# Antibody replacements against a bacterial DUF3892 protein

The target is a bacterial DUF3892 domain-containing protein.

Target sequence: MADARVTCISKPNPQSPHEHITHLGNPAADWMWTREQVIQSIDAKTNTFYVLDPSTGKRADIGVVRDAGKAPYLRTHADGRWNNNLLALNQCPL

Starting antibody Fv, with heavy (H:) and light (L:) chains each numbered sequentially: VH: EVQLQQFGAELVKPGASVKISCKASGYTFTDYNMDWVKQSHGKSLEWIGDIDPVDGDTVYNQKFKGKATLTVDKSSSTAYMELRSLTSEDTAIYYCARKKGSGLDHWGQGTSVTVSS VL: DIVMTQSPSSLSVSAGEKVTMSCKSSQSIYEDVPQADLLAWYQQKPGQPPKLLISGASKRQSGVPDRFTGSGSGTDFTLTISSVQAEDLAVYYCQNNKDRRGTFGAGTKLELK

Predicted complex (target, then binder):
């Protein structure tokens, strides 16, 4: 099981919420996956994913949010709580 | 344009230490790990180690544990390598290089360290 | 650490000939993320730092001529130069980067007759 740092996301607009993130990636490690690929990998327990705050060094793990009747999406969590560290990442390059 | 600037040549005596620098520009310093590579004259490349500039975490070639210490200064976008207890076996060119994916895509010009009695 | 073994140690060929050189890792260097073999090839000319030619075993870097081809997977990798040019006189190194550990092979020296 690889543990992969995410450094960028893709979403339609700067104000888009977590539900609208379409891709996660790390250009420095040469990968960009769809959220579906990341969700599938987490569910299969083949990889884990995280965000690292470049100013503090603090880690937040990425988990799958499953609300009834809605498509699953990704969000970071730390200390037993969801947070917004994923939304703070830069846009992935095209 | 990505640049890794290394300075000078160092002439040092056996038993001394030296700290060499690598100043990065043209990219976000905290997005890419920095590697250090040794090359003795006429010899192959030897990987020394890797440092994550976000938290200073390092991975070393076992051969260089106790010999090399890698550090970074995020505020100046500068990576450092200290070599201690120098011997003639440490005479070499030392490169810093940015790691991207499976390769080192940008290299400094190298710092020549000469250990002379 | 993963040992990288390059062969041959040197080659002497005429301009225009095809050259193939080998790099073997002591164990698999494949990683699930990014789903690639973490192998790089470098060219080093005298007095210069190395230049990255190939990453991910087969991905040619920008500005690298089409005559350079990386191939292989698992533990066996090959760099091919389809028609050697005079400027290709250099030492060629492979490097694994699995688990942040960037060990090099000993190099293959290419000489022109």
């Amino acid at each position: 099981m690889a543990d992969a740092r995410v450094t960028c996301i893709s979403k339609p607009n700067p104000q888009s919420p977590h539900e609208h993130i379409t891709h996660l990636g790390n250009p420095a490690a040469d990968w960009m996956w769809t959220r579906e690929q990341v969700i599938q990998s987490i569910d299969a327990k083949t990889n884990t994913f995280y965000v690292l705050d470049p100013s503090t060094g603090k880690r937040a793990d990425i988990g799958v949010v499953r609300d009834a009747g809605k498509a699953p999406y990704l969000r970071t969590h730390a200390d037993g709580r969801w947070n917004n560290n994923l939304l703070a990442l830069n846009q992935c390059p095209l | 344009e990505v640049q890794l600037q290394q300075f000078g040549a160092e002439l040092v005596k056996p038993g001394a230490s030296v700290k060499i620098s690598c100043k990065a520009s043209g990219y976000t310093f905290t997005d890419y790990n920095m590697d250090w590579v040794k090359q003795s004259h006429g010899k192959s490349l030897e990987w020394i180690g890797d440092i994550d500039p976000v938290d200073g975490d390092t991975v070393y070639n076992q051969k260089f544990k106790g010999k090399a210490t890698l550090t970074v200064d995020k505020s100046s976008s500068t990576a450092y390598m200290e070599l201690r207890s120098l011997t003639s076996e440490d005479t070499a060119i030392y490169y810093c290089a940015r790691k991207k994916g499976s390769g080192l895509d940008h290299w400094g010009q190298g710092t020549s360290v000469t250990v002379s009695s | 650490d993963i040992v990288m073994t390059q062969s041959p140690s040197s080659l002497s060929v005429s301009a225009g000939e095809k050259v193939t050189m080998s790099c073997k890792s002591s164990q698999s260097i494949y990683e699930d993320v990014p789903q690639a073999d973490l192998l790089a090839w470098y060219q080093q000319k005298p007095g210069q730092p190395p230049k990255l030619l190939i990453s991910g075993a087969s991905k040619r870097q920008s500005g690298v001529p089409d005559r350079f081809t990386g191939s292989g997977s698992g533990t066996d990798f090959t760099l091919t130069i389809s028609s050697v040019q005079a400027e290709d006189l250099a030492v060629y190194y492979c490097q694994n980067n699995k688990d942040r550990r960037g060990t090099f092979g000993a190099g293959t020296k290419l000489e022109l007759k």

All structures and binding changes described here were predicted by computer, and none was measured experimentally.

## Step 1: H:T30F

H:Thr30, in CDR-H1, only grazed Arg5 and Pro54 of the target (whose residues carry no prefix). With phenylalanine there, predicted binding was essentially unchanged, and the starting design was retained. H:Phe30 made a backbone hydrogen bond to Arg5, while H:Val54 lost contact with Pro54, so gain and loss may have cancelled.

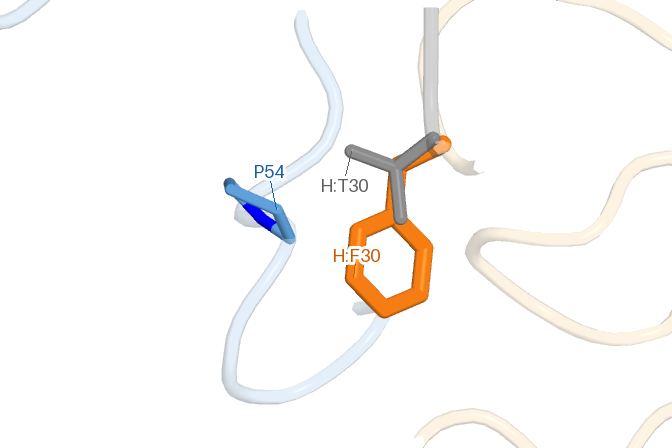
H:T30F beside target Pro54, with the old side chain gray, the new one orange and target residues blue. Dashes in these pictures mark polar contacts in a single prediction; the text goes by what most predictions agree on, which may be fewer bonds.

## Step 2: H:D55E

H:Asp55, in CDR-H2, lay just within reach of Leu52. The glutamate variant scored about level with the starting design and was set aside. Its longer side chain reached Gly57, but extending the same negative charge apparently offered little.

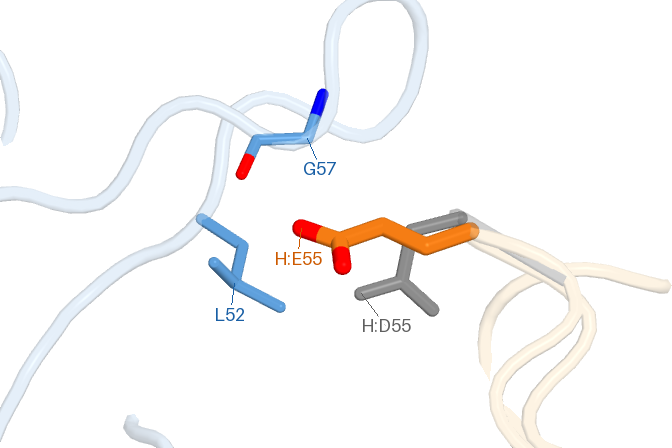
H:D55E with target Leu52 and Gly57.

## Step 3: H:G101K

H:Gly101, in CDR-H3, shared a backbone-to-backbone hydrogen bond with Ala28, in a short target helix. The lysine variant was a better predicted binder and became the best design so far.

H:Lys101 kept that bond, rested against Ala29 and added a backbone hydrogen bond to Asp30. In CDR-H1, H:Asp31 gained a salt bridge with Arg5 and contact with Thr7, and H:Thr30 settled against Pro54. Although H:Lys100 lost a hydrogen bond to the Pro27 backbone and L:Val33 left Asn47, the antibody seemed better seated overall.

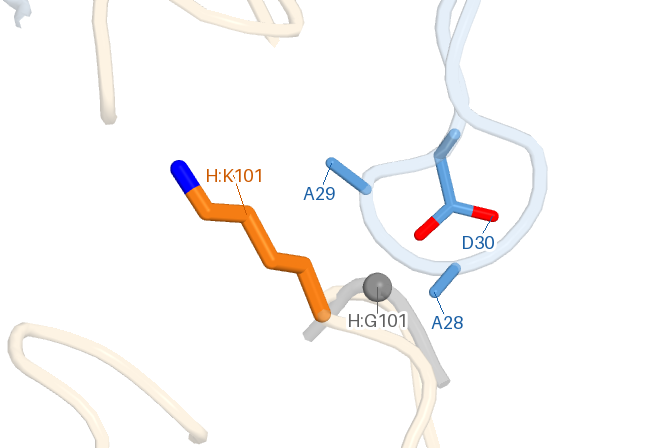
H:G101K with target Ala28, Ala29 and Asp30.

## Step 4: H:D31K

This replacement reversed the charge of H:Asp31, which paired with Arg5 and touched Thr7 on a target strand. Predicted binding was sharply reduced, and the variant was discarded. No reliable complex emerged, plausibly because lysine turned attraction to Arg5 into repulsion.

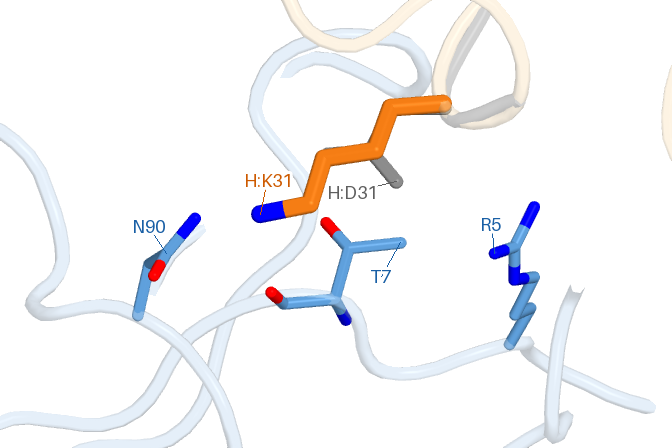
H:D31K overlaid on the earlier design's pose, with target Arg5, Thr7 and Asn90.

## Step 5: L:V33I

L:Val33, in CDR-L1, lay against Ala2 and Trp31. The calculation favored isoleucine, which was carried forward alongside H:Lys101. L:Ile33 held those contacts and also reached Asn47. Isoleucine keeps valine's branched shape but adds a carbon, which probably filled this largely hydrophobic patch more completely.

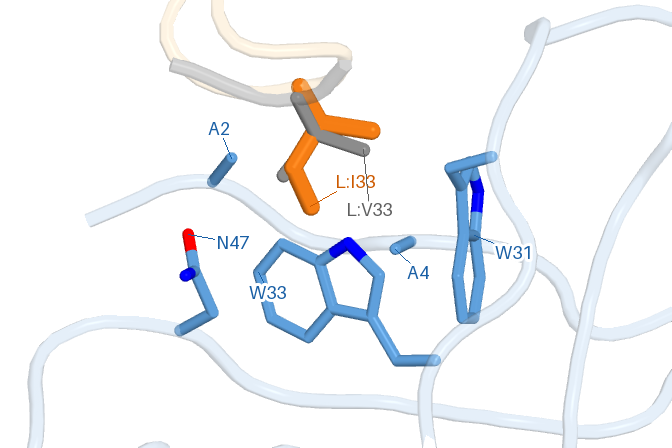
L:V33I with target Ala2, Ala4, Trp31, Trp33 and Asn47.

## Step 6: H:K101G

Here H:Lys101, which engaged Ala28, Ala29 and Asp30, reverted to glycine. The result scored below the best design so far, so lysine stayed. At this position only the Ala28 bond survived, and the CDR-H1 contacts gained in step 3 disappeared. Hydrogen bonds gained by H:Lys74 and H:Lys100 did not compensate, supporting the idea that H:Lys101 helped position a neighboring loop.

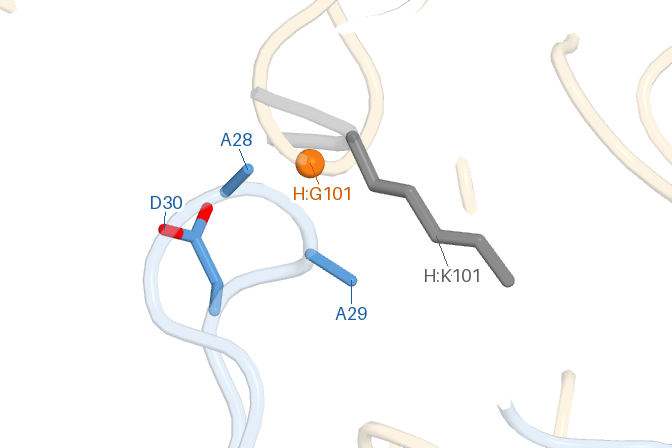
H:K101G with target Ala28, Ala29 and Asp30.

## Step 7: H:T30F

Phenylalanine was tried again at H:Thr30, which by now touched Pro54 and made a backbone hydrogen bond to Arg5. Predicted binding hardly moved, and threonine remained. The ring preserved both interactions, but H:Val54 again lost Pro54, suggesting no net gain from the extra bulk.

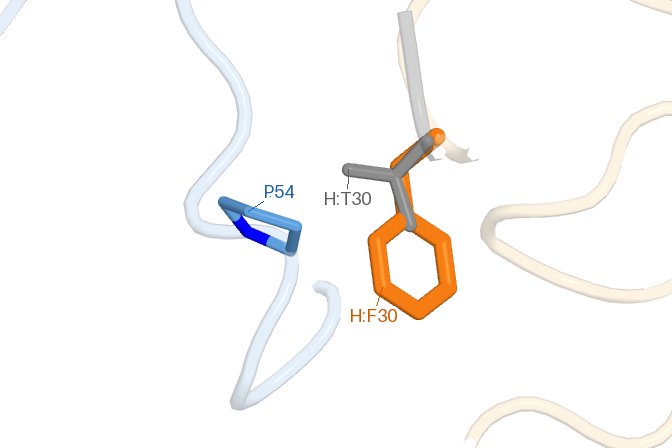
H:T30F with target Pro54.

## Step 8: H:K101R

Arginine replaced H:Lys101, keeping a positive charge at the position contacting Ala28, Ala29 and Asp30. This variant was a much poorer predicted binder and was dropped. H:Arg101 made the same contacts, and the only loss was between L:Ile33 and Ala2. The contacts did not explain so large a fall, but positive charge alone was evidently insufficient.

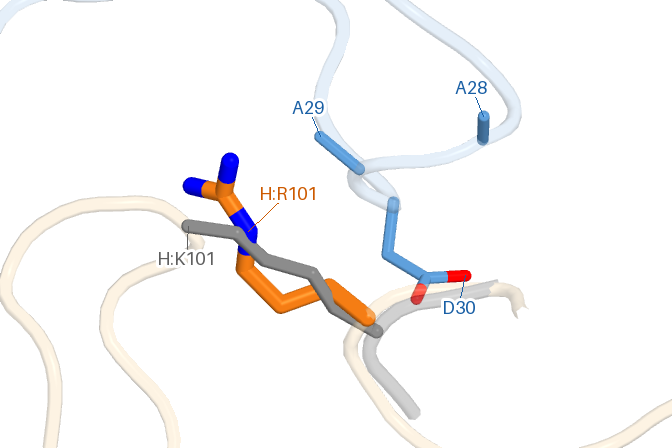
H:K101R with target Ala28, Ala29 and Asp30.

## Step 9: H:Y32V

H:Tyr32, in CDR-H1, leaned on Pro27 and Ala28 in the target helix. Valine was strongly disfavored by the calculation, so tyrosine was kept. The complex could not be modelled with confidence; valine was probably too short to cover the surface that the aromatic ring had spanned.

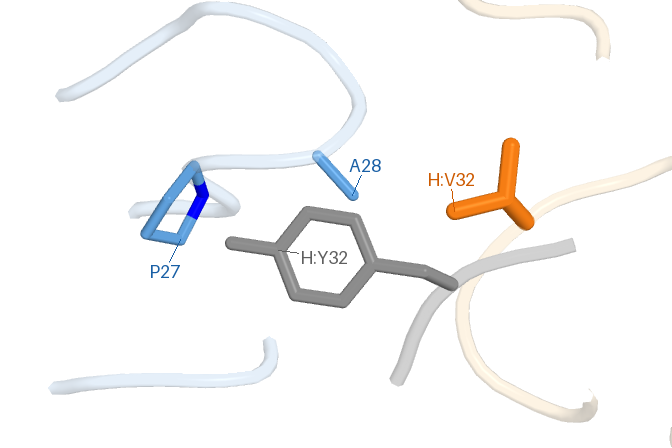
H:Y32V with target Pro27 and Ala28.

## Step 10: H:S102N

H:Ser102, in CDR-H3, sat against Asp30 and hydrogen-bonded to it through both backbone and side chain. With asparagine, predicted binding fell steeply, and the replacement was abandoned. No dependable binding arrangement was found. Asparagine can donate hydrogen bonds too, but its larger amide may not have fitted where the small hydroxyl did.

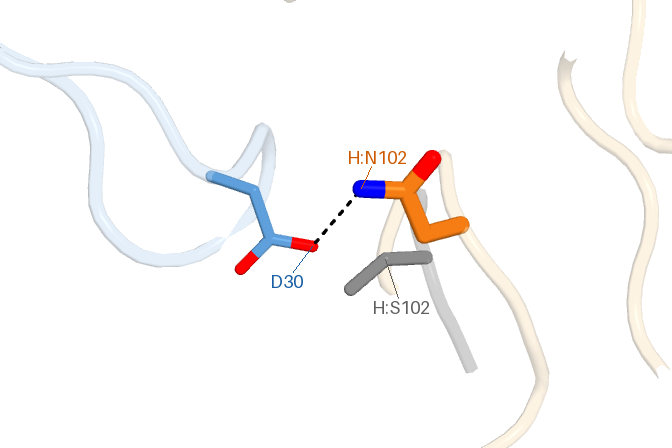
H:S102N with target Asp30.

## Step 11: H:T30F and H:D55H

H:Thr30 was in contact with Arg5 and Pro54, whereas H:Asp55 had no lasting target partner. Replacing them with phenylalanine and histidine improved predicted binding, and both entered the best design so far.

H:Phe30 kept threonine's contacts. H:His55 lay against Leu52 and Gly57 and hydrogen-bonded to the Gly57 backbone. A ring offering both a flat face and a hydrogen-bond donor plausibly suited this strand better than aspartate or glutamate. Since H:T30F alone was neutral in step 7, histidine was the likely source of the gain, though it was never tested without phenylalanine.

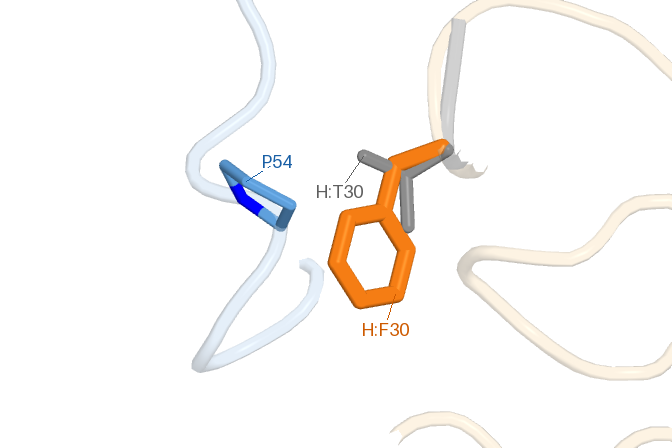
H:T30F with target Pro54.

## Step 12: H:F30I and H:S102H

Isoleucine replaced H:Phe30, which contacted Arg5 and Pro54, and histidine replaced H:Ser102, a partner of Asp30. The pair scored far below the best design so far, and neither was kept. The antibody's placement became uncertain. Crowding at Asp30 would agree with step 10, but the effects of the two replacements could not be separated.

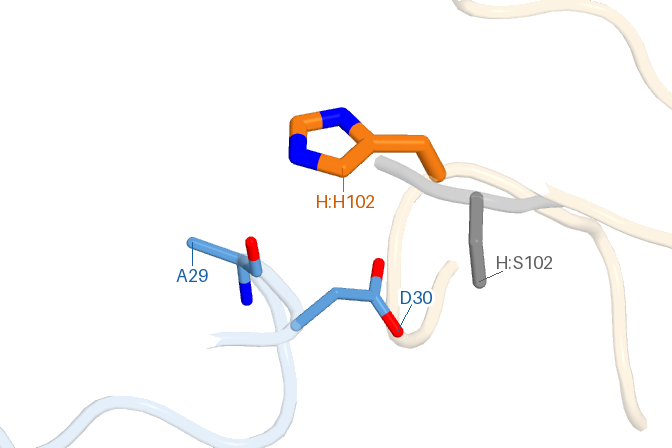
H:S102H overlaid on the earlier design's pose, with target Ala29 and Asp30.

## Step 13: L:A36S

L:Ala36, in CDR-L1, made no consistent contact with the target. Serine left predicted binding about the same and was not adopted. It found no steady partner either, so its hydroxyl presumably added nothing to the interface.

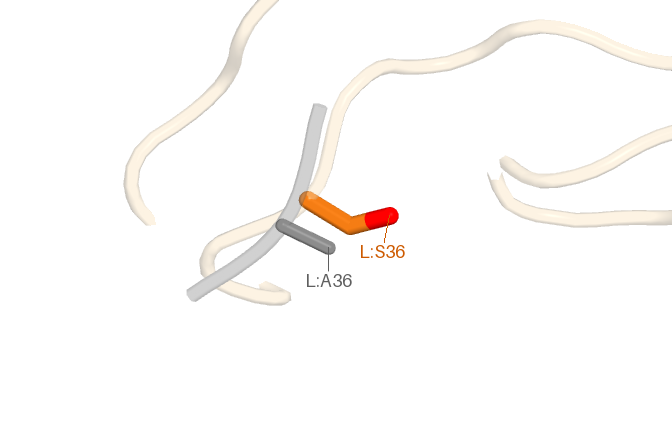
L:A36S, with no target residue near enough to be drawn.

## Step 14: H:K99M

H:Lys99, in CDR-H3, only brushed Ala28. Methionine, similar in length but uncharged, greatly reduced predicted binding, and lysine was retained. H:Met99 was equally peripheral, yet H:Asp31 lost Thr7 and H:Lys101 lost its bond to Asp30, while L:Pro34 gained contact with Trp31. The lysine may have supported the binding loops indirectly.

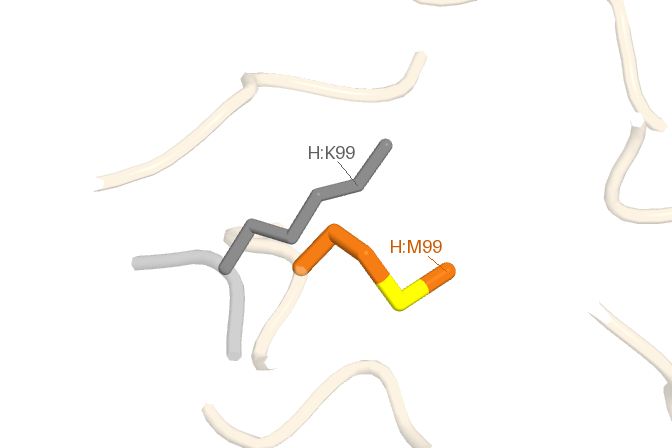
H:K99M, with no target residue near enough to be drawn.

## Step 15: H:K100R

H:Lys100, in CDR-H3, lay along Ala28 and Asp30 and formed a salt bridge with the latter. The calculation showed no clear preference for arginine, so lysine stayed. H:Arg100 preserved these interactions and added a hydrogen bond to the Pro27 backbone. Either long, positive side chain seemed adequate here, unlike at H:101.

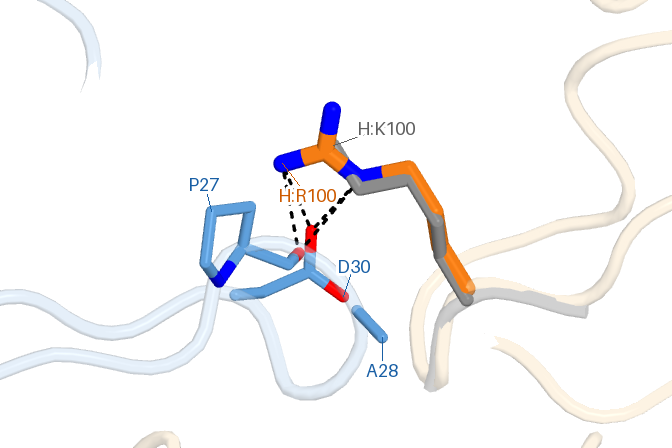
H:K100R with target Pro27, Ala28 and Asp30.

## Step 16: L:P34Y

L:Pro34, in CDR-L1, rested against Asp30. The tyrosine variant was a far poorer predicted binder and was rejected. It gave no trustworthy model of the complex. Losing proline's backbone constraint may have loosened the loop carrying L:Ile33, or the larger ring may have crowded the target.

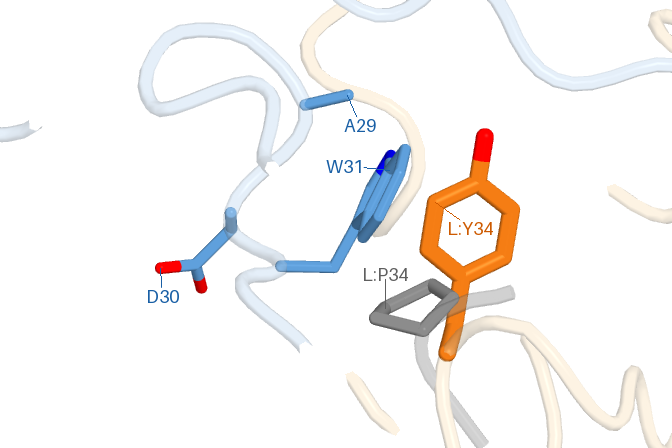
L:P34Y with target Ala29, Asp30 and Trp31.

## Step 17: L:P34H

Histidine was next placed at L:Pro34, against Asp30. It too scored far below the best design so far, leaving proline in place. Again the complex was poorly defined. A smaller, more polar ring than tyrosine's was no remedy, consistent with a need for proline's compactness or rigidity.

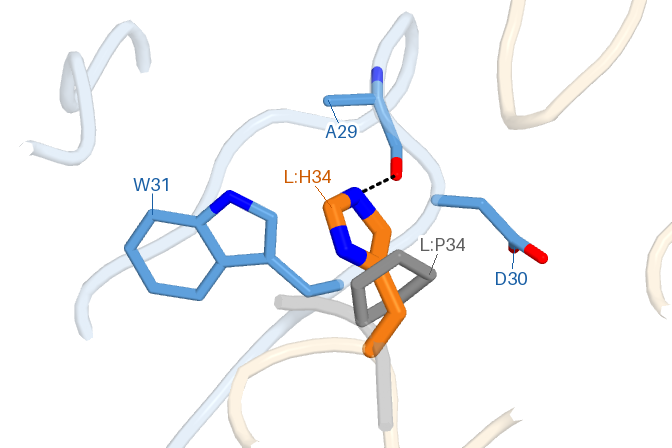
L:P34H with target Ala29, Asp30 and Trp31.

## Step 18: H:K100Y and L:Q61A

Tyrosine replaced H:Lys100, which touched Ala28 and paired with Asp30, while alanine replaced L:Gln61, a CDR-L2 residue without stable target contact. The combination was heavily disfavored by the calculation and was not kept. No convincing complex was predicted. Removing the charge opposite Asp30 was the more obvious explanation, but neither replacement was tested alone.

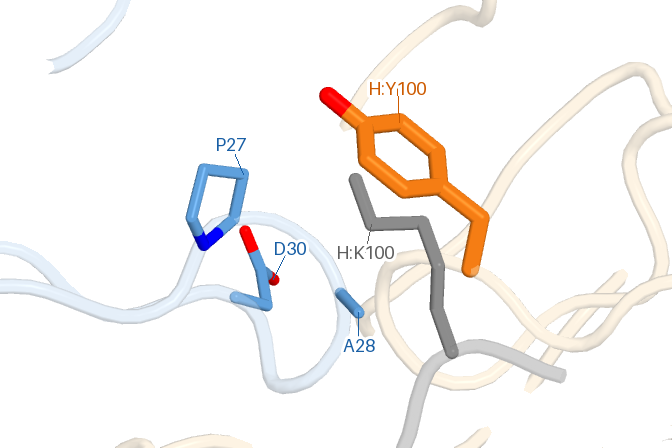
H:K100Y with target Pro27, Ala28 and Asp30.

## The final design

The overall best design came from step 11 and carried H:T30F, H:D55H, H:G101K and L:V33I. It was a much better predicted binder than the starting antibody, with moderate confidence in its modelled interface.

Final sequence: VH: EVQLQQFGAELVKPGASVKISCKASGYTFFDYNMDWVKQSHGKSLEWIGDIDPVHGDTVYNQKFKGKATLTVDKSSSTAYMELRSLTSEDTAIYYCARKKKSGLDHWGQGTSVTVSS VL: DIVMTQSPSSLSVSAGEKVTMSCKSSQSIYEDIPQADLLAWYQQKPGQPPKLLISGASKRQSGVPDRFTGSGSGTDFTLTISSVQAEDLAVYYCQNNKDRRGTFGAGTKLELK

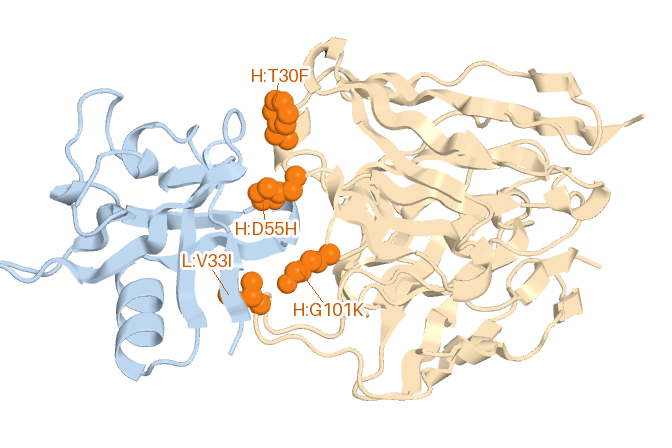
The whole final complex, with the target pale blue, the binder pale orange and side chains that differ from the start as orange spheres.

## What this target wants from a binder

The predictions centered on the target's short helix and the adjoining Asp30. They favored a positive side chain at H:100, either lysine or arginine, lysine specifically at H:101, and a small hydroxyl-bearing serine at H:102. H:Tyr32 covered Ala28, L:Pro34 flanked Asp30, and H:Lys99 mattered despite little direct contact.

Around this center, the predictions favored an acidic H:Asp31 opposite Arg5 and a branched hydrophobic L:Ile33 against Ala2, Trp31, Trp33, Asn47 and Phe49, with L:Gln35 also touching Trp33. At Leu52 and Gly57 they favored the hydrogen-bonding ring of H:His55, at least together with H:Phe30. H:Val54 and framework H:Lys74 also contacted target Pro54, though neither was varied.

The predictions argued against a positive charge at H:31, shrinking H:Tyr32 to valine, glycine or arginine at H:101, enlarging H:Ser102, removing the charge of H:Lys99, and aromatic rings at L:34. Even the conservative swap of lysine for arginine had to be judged position by position.